User: How can an antibody grip a patch where aromatic and aliphatic side chains lie among charged and polar ones? The target is small ribosomal subunit protein bS18 from the Parcubacteria group.

Target: MDCYFCQRNIKEVDFKNTEVLKNFISGLGKIRPRRKTNLCAKHQRKFATAVKRARHIGLLSTQTK

Starting antibody Fv: VH: QVQLVQSGAEVKKPGASVKVSCKGSGYGFINQVMHWVRQAPGQRLEWIGEIFNFFLFTKYNQKFKGRVTLTVDISASTAYMELSSLRSEDTAVYYCARSPLGRGKGLTLDIWGQGTLVTVSS VL: DVVMTQSPLSLPVTPGEPASISCRSSQSLLFRNRRNLLNWYLQKPGQSPQLLIYGASNRASGVPDRFSGSGSGTDFTLKISRVEAEDVGVYYCMQSDQVPDTFGQGTKVEIK

The two are predicted to dock like this:
């Protein structure tokens, strides 16, 4: 056990909360790997989905390349 | 040798704000959850809230509804608790305490600061 | 909020004898993860609290083996097999299963 979000029973990731989501993304706009986020696989996927949704509606910039 | 050192005692009037600092030393400040707990004279310990330093993610005791703000300055290894609209019942010793993540200990408070007395009086 | 209720609130003890402190939660701490998110702390006179037991039954680092925790769900117990003079202070149980985290009233252990 694991990640903080498991310990607090956080089941939803609010894709509108860009202040939190920004910490999930590197300076180059890439989603940080699990070894850097210290999230479990379940919460890593939920955050990745939230970032994708936020980018889709324009709340976060897309990955640069 | 993780250590939490808090700012000194404060005396405030009702309606004012107070900001207590908690400086950590040792490894792993960013991978910790910093909690704030208070103890009014003769009363039980009361959890105020927490901040996960890495994500700056916060949870607050709803009892303090909008009066508490938790922040961190990662470069200074310092957490802050600001409590606004002070009332006489906010008189208490305020503690910071950390939870190390990833040690199988869950949300334990394994290291505590020395406490900061905040007195609210007219 | 989860209400934590300790018993007794005052516990005078004779050195060398066992002591037992009860903690009851108003709802089960055995949520879907089968975890008992119940911790015990000791606050010695004039000091900050210190962690004794985590996860209901695990001793924290440096805690003597005369301290043990047990229980599950809503009923938890801290036992001291042989009380020593250094064990005086106020013992608190704390749940961290549901926000806000909550503490029991405390049990004051003192030498009689």
């Amino acid at each position: 056990m694991d990640c903080y979000f498991c310990q607090r029973n956080i089941k939803e990731v609010d894709f509108k909360n860009t202040e939190v989501l920004k910490n999930f993304i590197s300076g180059l706009g890439k989603i940080r790997p699990r070894r850097k986020t210290n999230l479990c696989a379940k919460h890593q996927r939920k955050f990745a989905t939230a970032v994708k949704r936020a980018r889709h509606i324009g709340l976060l910039s897309t990955q640069t390349k | 040798q993780v250590q939490l050192v808090q700012s000194g005692a404060e005396v405030k009037k009702p309606g004012a704000s107070v900001k207590v600092s908690c400086k950590g030393s040792g490894y792993g400040f960013i991978n910790q959850v910093m909690h704030w707990v208070r103890q009014a004279p003769g009363q039980r310990l009361e959890w105020i809230g927490e901040i996960f330093n890495f994500f700056l993610f916060t949870k607050y005791n709803q009892k303090f509804k909008g009066r508490v703000t938790l922040t961190v300055d990662i470069s200074a290894s310092t957490a802050y608790m600001e409590l606004s609209s002070l009332r006489s019942e906010d008189t208490a010793v305020y503690y910071c305490a950390r939870s190390p993540l990833g040690r199988g200990k869950g949300l334990t408070l394994d290291i505590w600061g020395q406490g900061t007395l905040v007195t609210v009086s007219s | 909020d989860v209400v934590m209720t300790q018993s007794p609130l005052s516990l005078p003890v004779t050195p060398g004898e066992p002591a037992s402190i009860s903690c009851r939660s108003s709802q089960s701490l055995l949520f879907r993860n089968r975890r008992n998110l119940l911790n015990w702390y000791l606050q010695k006179p004039g000091q900050s609290p210190q962690l004794l037991i985590y996860g209901a039954s695990n001793r924290a680092s440096g805690v003597p083996d005369r301290f043990s925790g047990s229980g599950s769900g809503t009923d938890f117990t801290l036992k001291i097999s042989r009380v020593e003079a250094e064990d005086v202070g106020v013992y608190y149980c704390m749940q961290s299963d549901q926000v806000p985290d909550t503490f029991g009233q405390g049990t004051k252990v003192e030498i009689k």

Reply: It has to cover the greasy surface while finding partners for the polar groups it buries. In the starting design, heavy CDR-H2 lies against target Y4, F5 and their neighbours, while heavy E50 and light D101 form salt bridges with target R8. All structures and binding effects here are computed by a model, not measured in a laboratory. Numbering is sequential along each chain.

User: What does the first trial, heavy G106P, do?

Reply: The glycine, in CDR-H3, only grazes target Q7. Predicted binding is improved, and the replacement is kept. Proline also just grazes that residue, but the heavy K105 backbone gains a hydrogen bond to it. Proline may stiffen the loop in a useful shape.

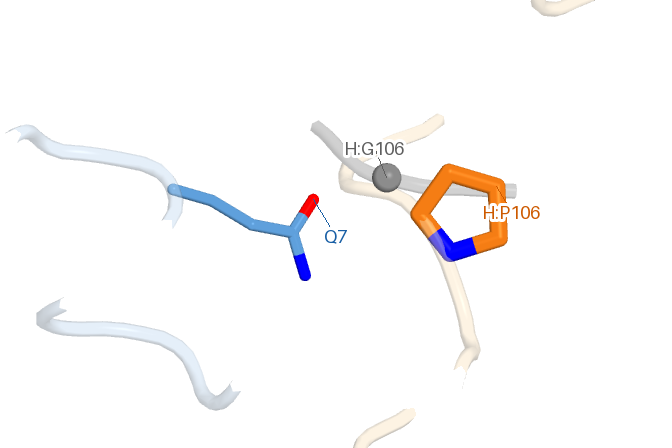
Heavy G106P beside target Q7, with the old residue gray, the new one orange and the target blue. Each close-up shows one of several predicted models, with close polar atoms joined by dashes; the discussion ignores those that don't recur across predictions.

User: What about heavy F57L?

Reply: This CDR-H2 ring rests against target Y4, F5, I10 and V20. Compared with the best design so far, predicted binding is reduced. Leucine holds only target F5, probably because it cannot span the hydrophobic patch.

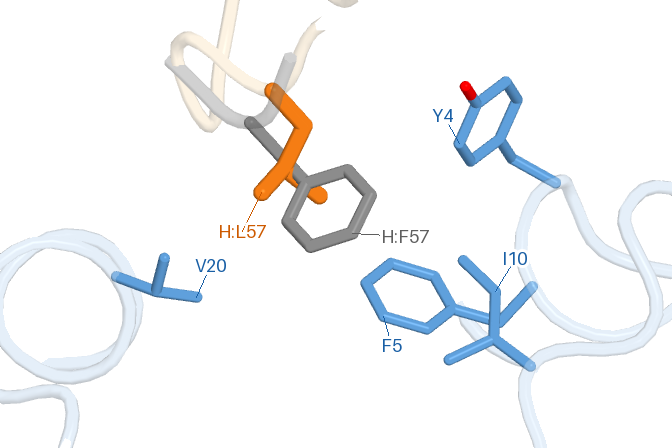
Heavy F57L with target Y4, F5, I10 and V20.

User: And heavy R103G?

Reply: The arginine, in CDR-H3, brushes target M1. Predicted binding is essentially unchanged, so arginine stays. Glycine makes no lasting contact, and nearby residues trade backbone hydrogen bonds for packing. The side chain appears to contribute little.

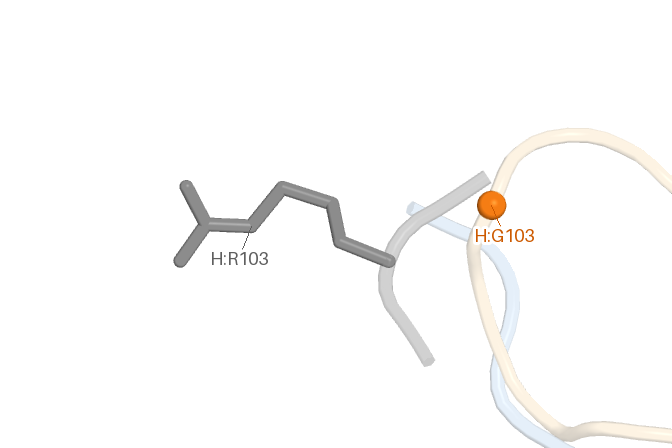
Heavy R103G, with the old binder laid onto the new pose.

User: How does heavy K105L fare?

Reply: This CDR-H3 lysine bonds to target Q7 through its backbone. The replacement reduces predicted binding. Leucine keeps that bond, so the local contacts do not explain the loss, though elsewhere heavy F55 parts from target F47.

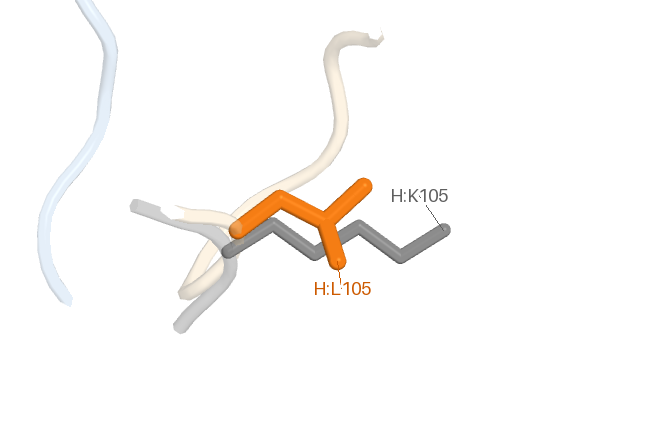
The heavy K105L replacement in close-up.

User: Suppose heavy F54T and heavy L107I come together?

Reply: Heavy F54, in CDR-H2, leans on target R32, K36 and T37. Heavy L107, in CDR-H3, contacts target Y4, Q7 and R8. Predicted binding is reduced for the pair. Isoleucine preserves its position's contacts, whereas threonine merely skims target N23, making the lost ring the likelier cause.

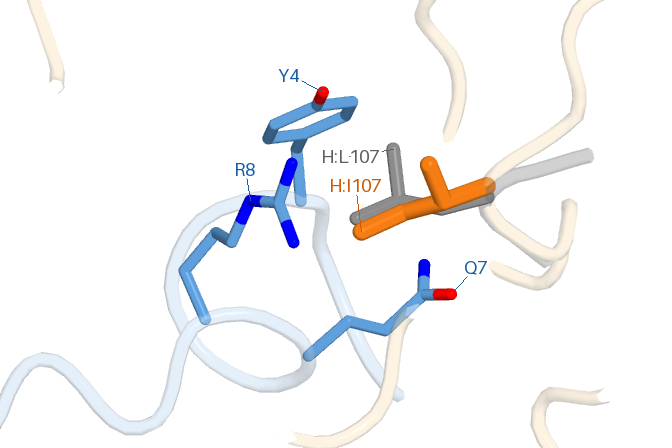
Heavy L107I, one of the paired replacements, with target Y4, Q7 and R8.

User: And heavy L107I alone?

Reply: Besides that packing, the leucine makes a backbone hydrogen bond to target Q7. Predicted binding is about the same, and leucine stays. Isoleucine reproduces these contacts, which points to heavy F54T as the cost in the previous trial.

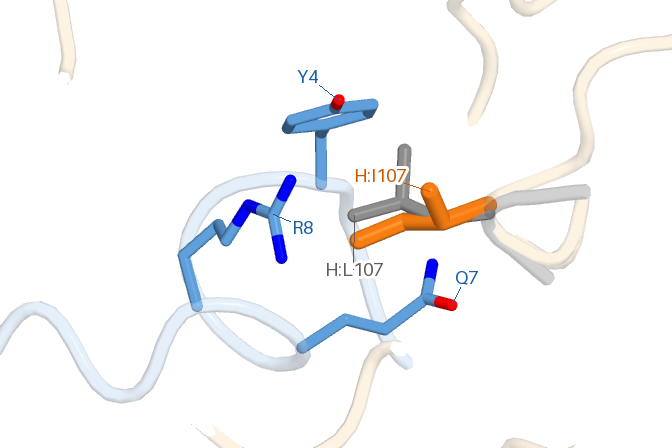
Heavy L107I alone, with target Y4, Q7 and R8.

User: What happens with heavy P106F plus heavy D110E?

Reply: The proline hardly reaches target Q7, and the aspartate, also in CDR-H3, has no stable target contact. Predicted binding is improved, and both replacements carry forward. Phenylalanine covers target C3, Y4 and Q7 and makes a backbone hydrogen bond to the last, while glutamate still has no partner on the target. The added packing plausibly explains the gain, but neither replacement is tested alone.

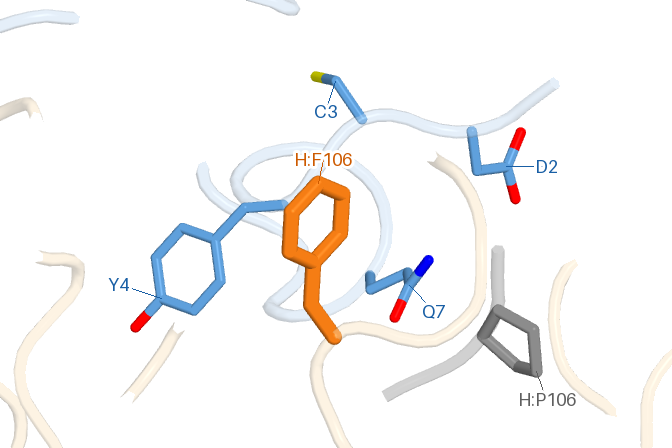
Heavy P106F with target D2, C3, Y4 and Q7, the old binder laid onto the new pose.

User: What does heavy V33S do?

Reply: This CDR-H1 valine sits against target Y4. With serine, predicted binding is reduced. The contact disappears, suggesting that a small polar group cannot stand in for a nonpolar one beside the tyrosine ring.

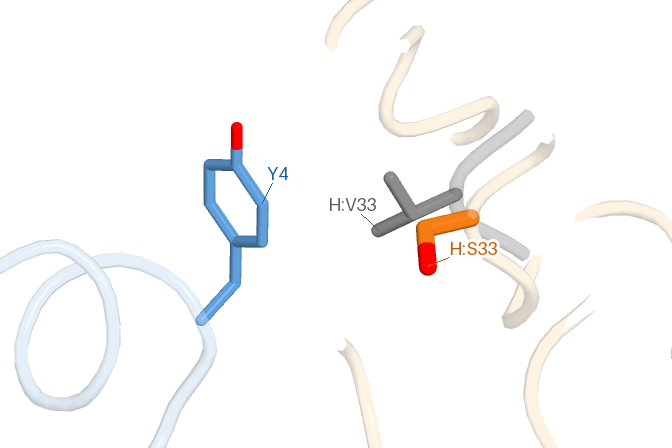
Heavy V33S beside target Y4.

User: And light R32N?

Reply: The arginine, in CDR-L1, lies near target K42, another positive charge. Predicted binding is greatly reduced. Asparagine grazes target D2, and its neighbours gain contacts there, but heavy F57 loses target V20 and heavy G104 loses its bond to target Q7. The pose may shift, although the contacts do not clearly explain so large a drop.

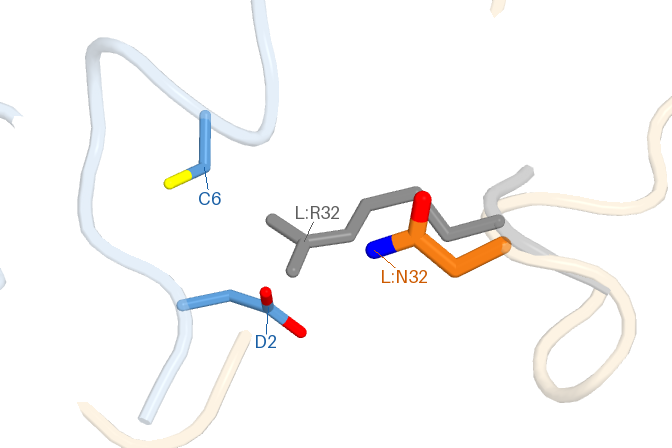
Light R32N with target D2 and C6.

User: How about heavy F52L?

Reply: This CDR-H2 ring presses on target Y4 and F5. The replacement improves predicted binding and joins the best design so far. Leucine keeps both contacts, and heavy F55 regains one with target T37. The smaller side chain may let the loop settle more closely.

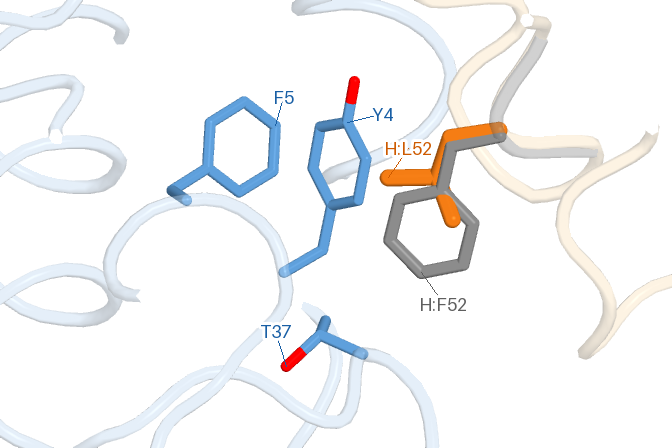
Heavy F52L with target Y4, F5 and T37.

User: What follows from light D101W?

Reply: The aspartate, in CDR-L3, forms a salt bridge with target R8. Predicted binding is sharply reduced. Tryptophan scarcely meets the arginine, and a new salt bridge from light R34 to target D2 does not compensate. Exchanging a charge partner for neutral bulk is the likely cost.

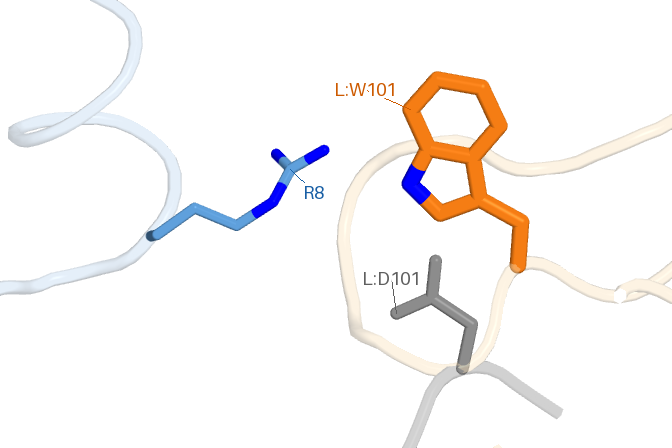
Light D101W beside target R8.

User: And heavy F54M?

Reply: The ring lies along target R32, K36 and T37. Here predicted binding is reduced. Methionine retains the latter two but, like threonine earlier, misses target R32. A flat aromatic face may suit that arginine better.

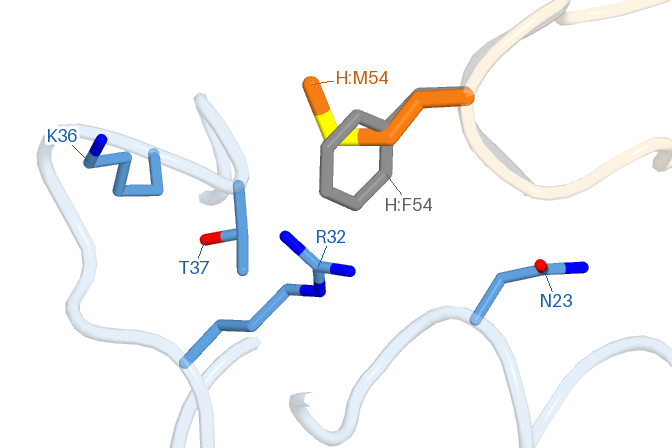
Heavy F54M with target N23, R32, K36 and T37.

User: What does heavy F57V do?

Reply: The phenylalanine bridges target Y4, F5, I10 and V20. Valine reduces predicted binding. It reaches only target F5 and V20, and heavy F54 and F55 also shed contacts. As with leucine, the side chain seems too small for the patch.

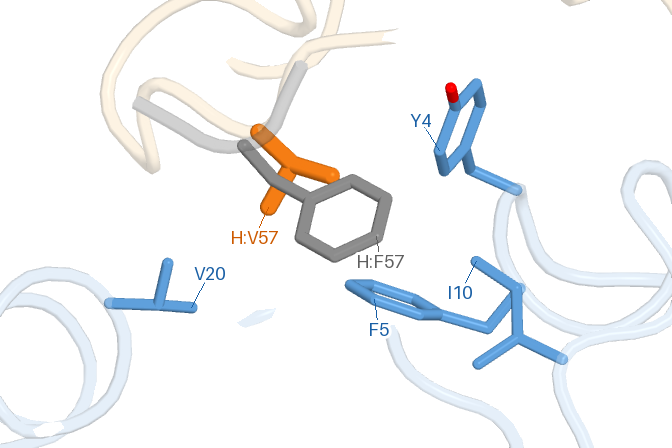
Heavy F57V with target Y4, F5, I10 and V20.

User: What if heavy F54M and heavy F57V are combined?

Reply: The rings cover separate areas, around target T37 and target F5 respectively. Predicted binding is greatly reduced, more than with either alone. Methionine adds a backbone hydrogen bond to target N23 but again misses target R32, and valine has only glancing contacts. The two losses appear to compound.

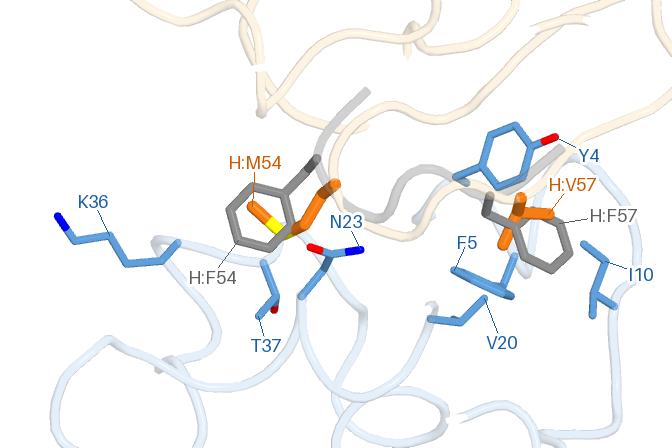
Heavy F54M and F57V with target Y4, F5, I10, V20, N23, K36 and T37.

User: How do heavy F55L and heavy F106T fare together?

Reply: Heavy F55, in CDR-H2, nestles among target F5, V20, N23, F24, T37, L39 and F47, while heavy F106 covers target C3, Y4 and Q7. This trial strongly reduces predicted binding. Both backbone hydrogen bonds survive, but leucine loses target V20, T37 and L39, and threonine loses target C3. Thinner packing is the probable reason, with each replacement's share unknown.

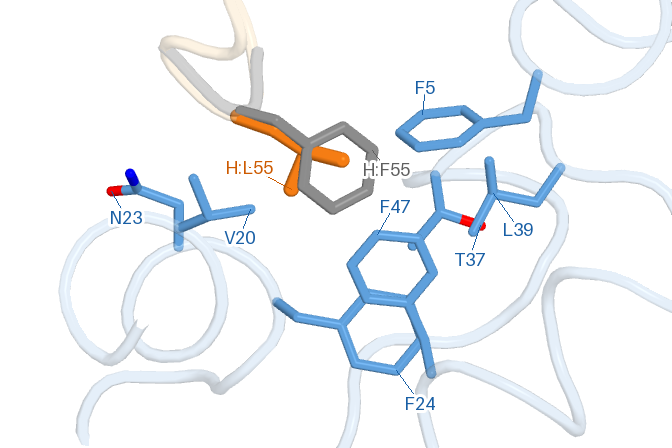
Heavy F55L with target F5, V20, N23, F24, T37, L39 and F47.

User: And heavy F57T with heavy F106G?

Reply: Both rings meet target Y4, the first also touching target F5, I10 and V20, and the second target C3 and Q7. Predicted binding is reduced by a wide margin. Threonine and glycine only brush the target, probably leaving that surface poorly covered, though their effects cannot be separated.

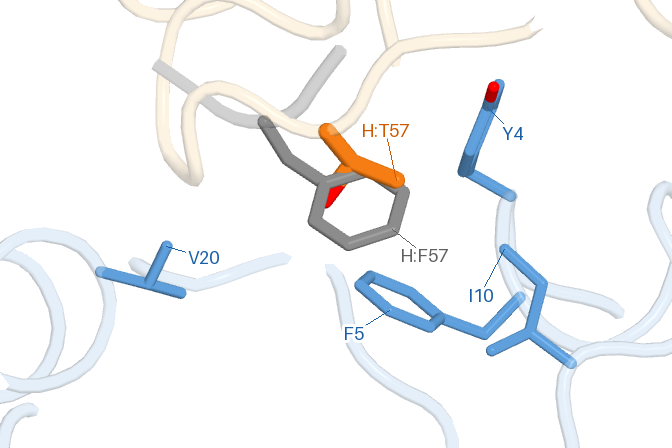
Heavy F57T with target Y4, F5, I10 and V20.

User: Which design is best overall?

Reply: The one carrying heavy F52L, G106F and D110E, whose predicted binding is greatly improved over the start and whose interface is modelled with confidence.

Final design: VH: QVQLVQSGAEVKKPGASVKVSCKGSGYGFINQVMHWVRQAPGQRLEWIGEILNFFLFTKYNQKFKGRVTLTVDISASTAYMELSSLRSEDTAVYYCARSPLGRGKFLTLEIWGQGTLVTVSS VL: DVVMTQSPLSLPVTPGEPASISCRSSQSLLFRNRRNLLNWYLQKPGQSPQLLIYGASNRASGVPDRFSGSGSGTDFTLKISRVEAEDVGVYYCMQSDQVPDTFGQGTKVEIK

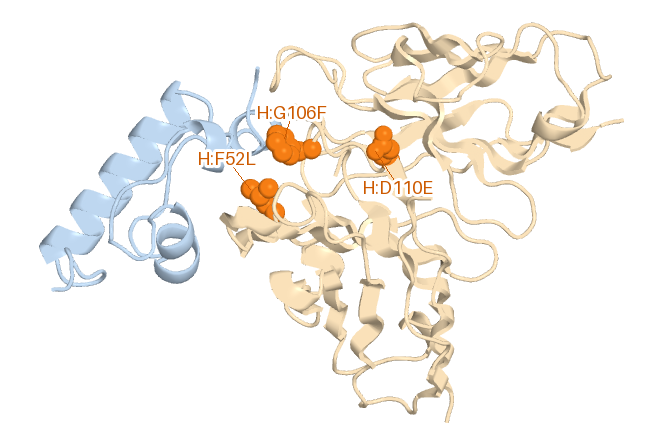
The final complex, with the target pale blue, the binder pale orange and side chains that differ from the start as orange spheres.

User: So what does this target want from a binder?

Reply: The predictions favor broad nonpolar cover around target Y4 and F5. That means phenylalanine at heavy 57, with another at heavy 54 reaching target R32. Rings also look preferable at heavy 55 and 106, though that evidence comes from paired replacements. Aliphatic side chains fill in the rest: valine at heavy 33, leucine rather than phenylalanine at heavy 52, and leucine or isoleucine at heavy 107.

They also favor acidic partners for target R8, supplied by light D101 and the untested heavy E50. They disfavor shrinking the rings at heavy 54 and 57, especially together, putting a small polar group at heavy 33, or placing neutral bulk at light 101. Light R32 and heavy K105 are best retained too, even though their side chains show no clear favorable contact.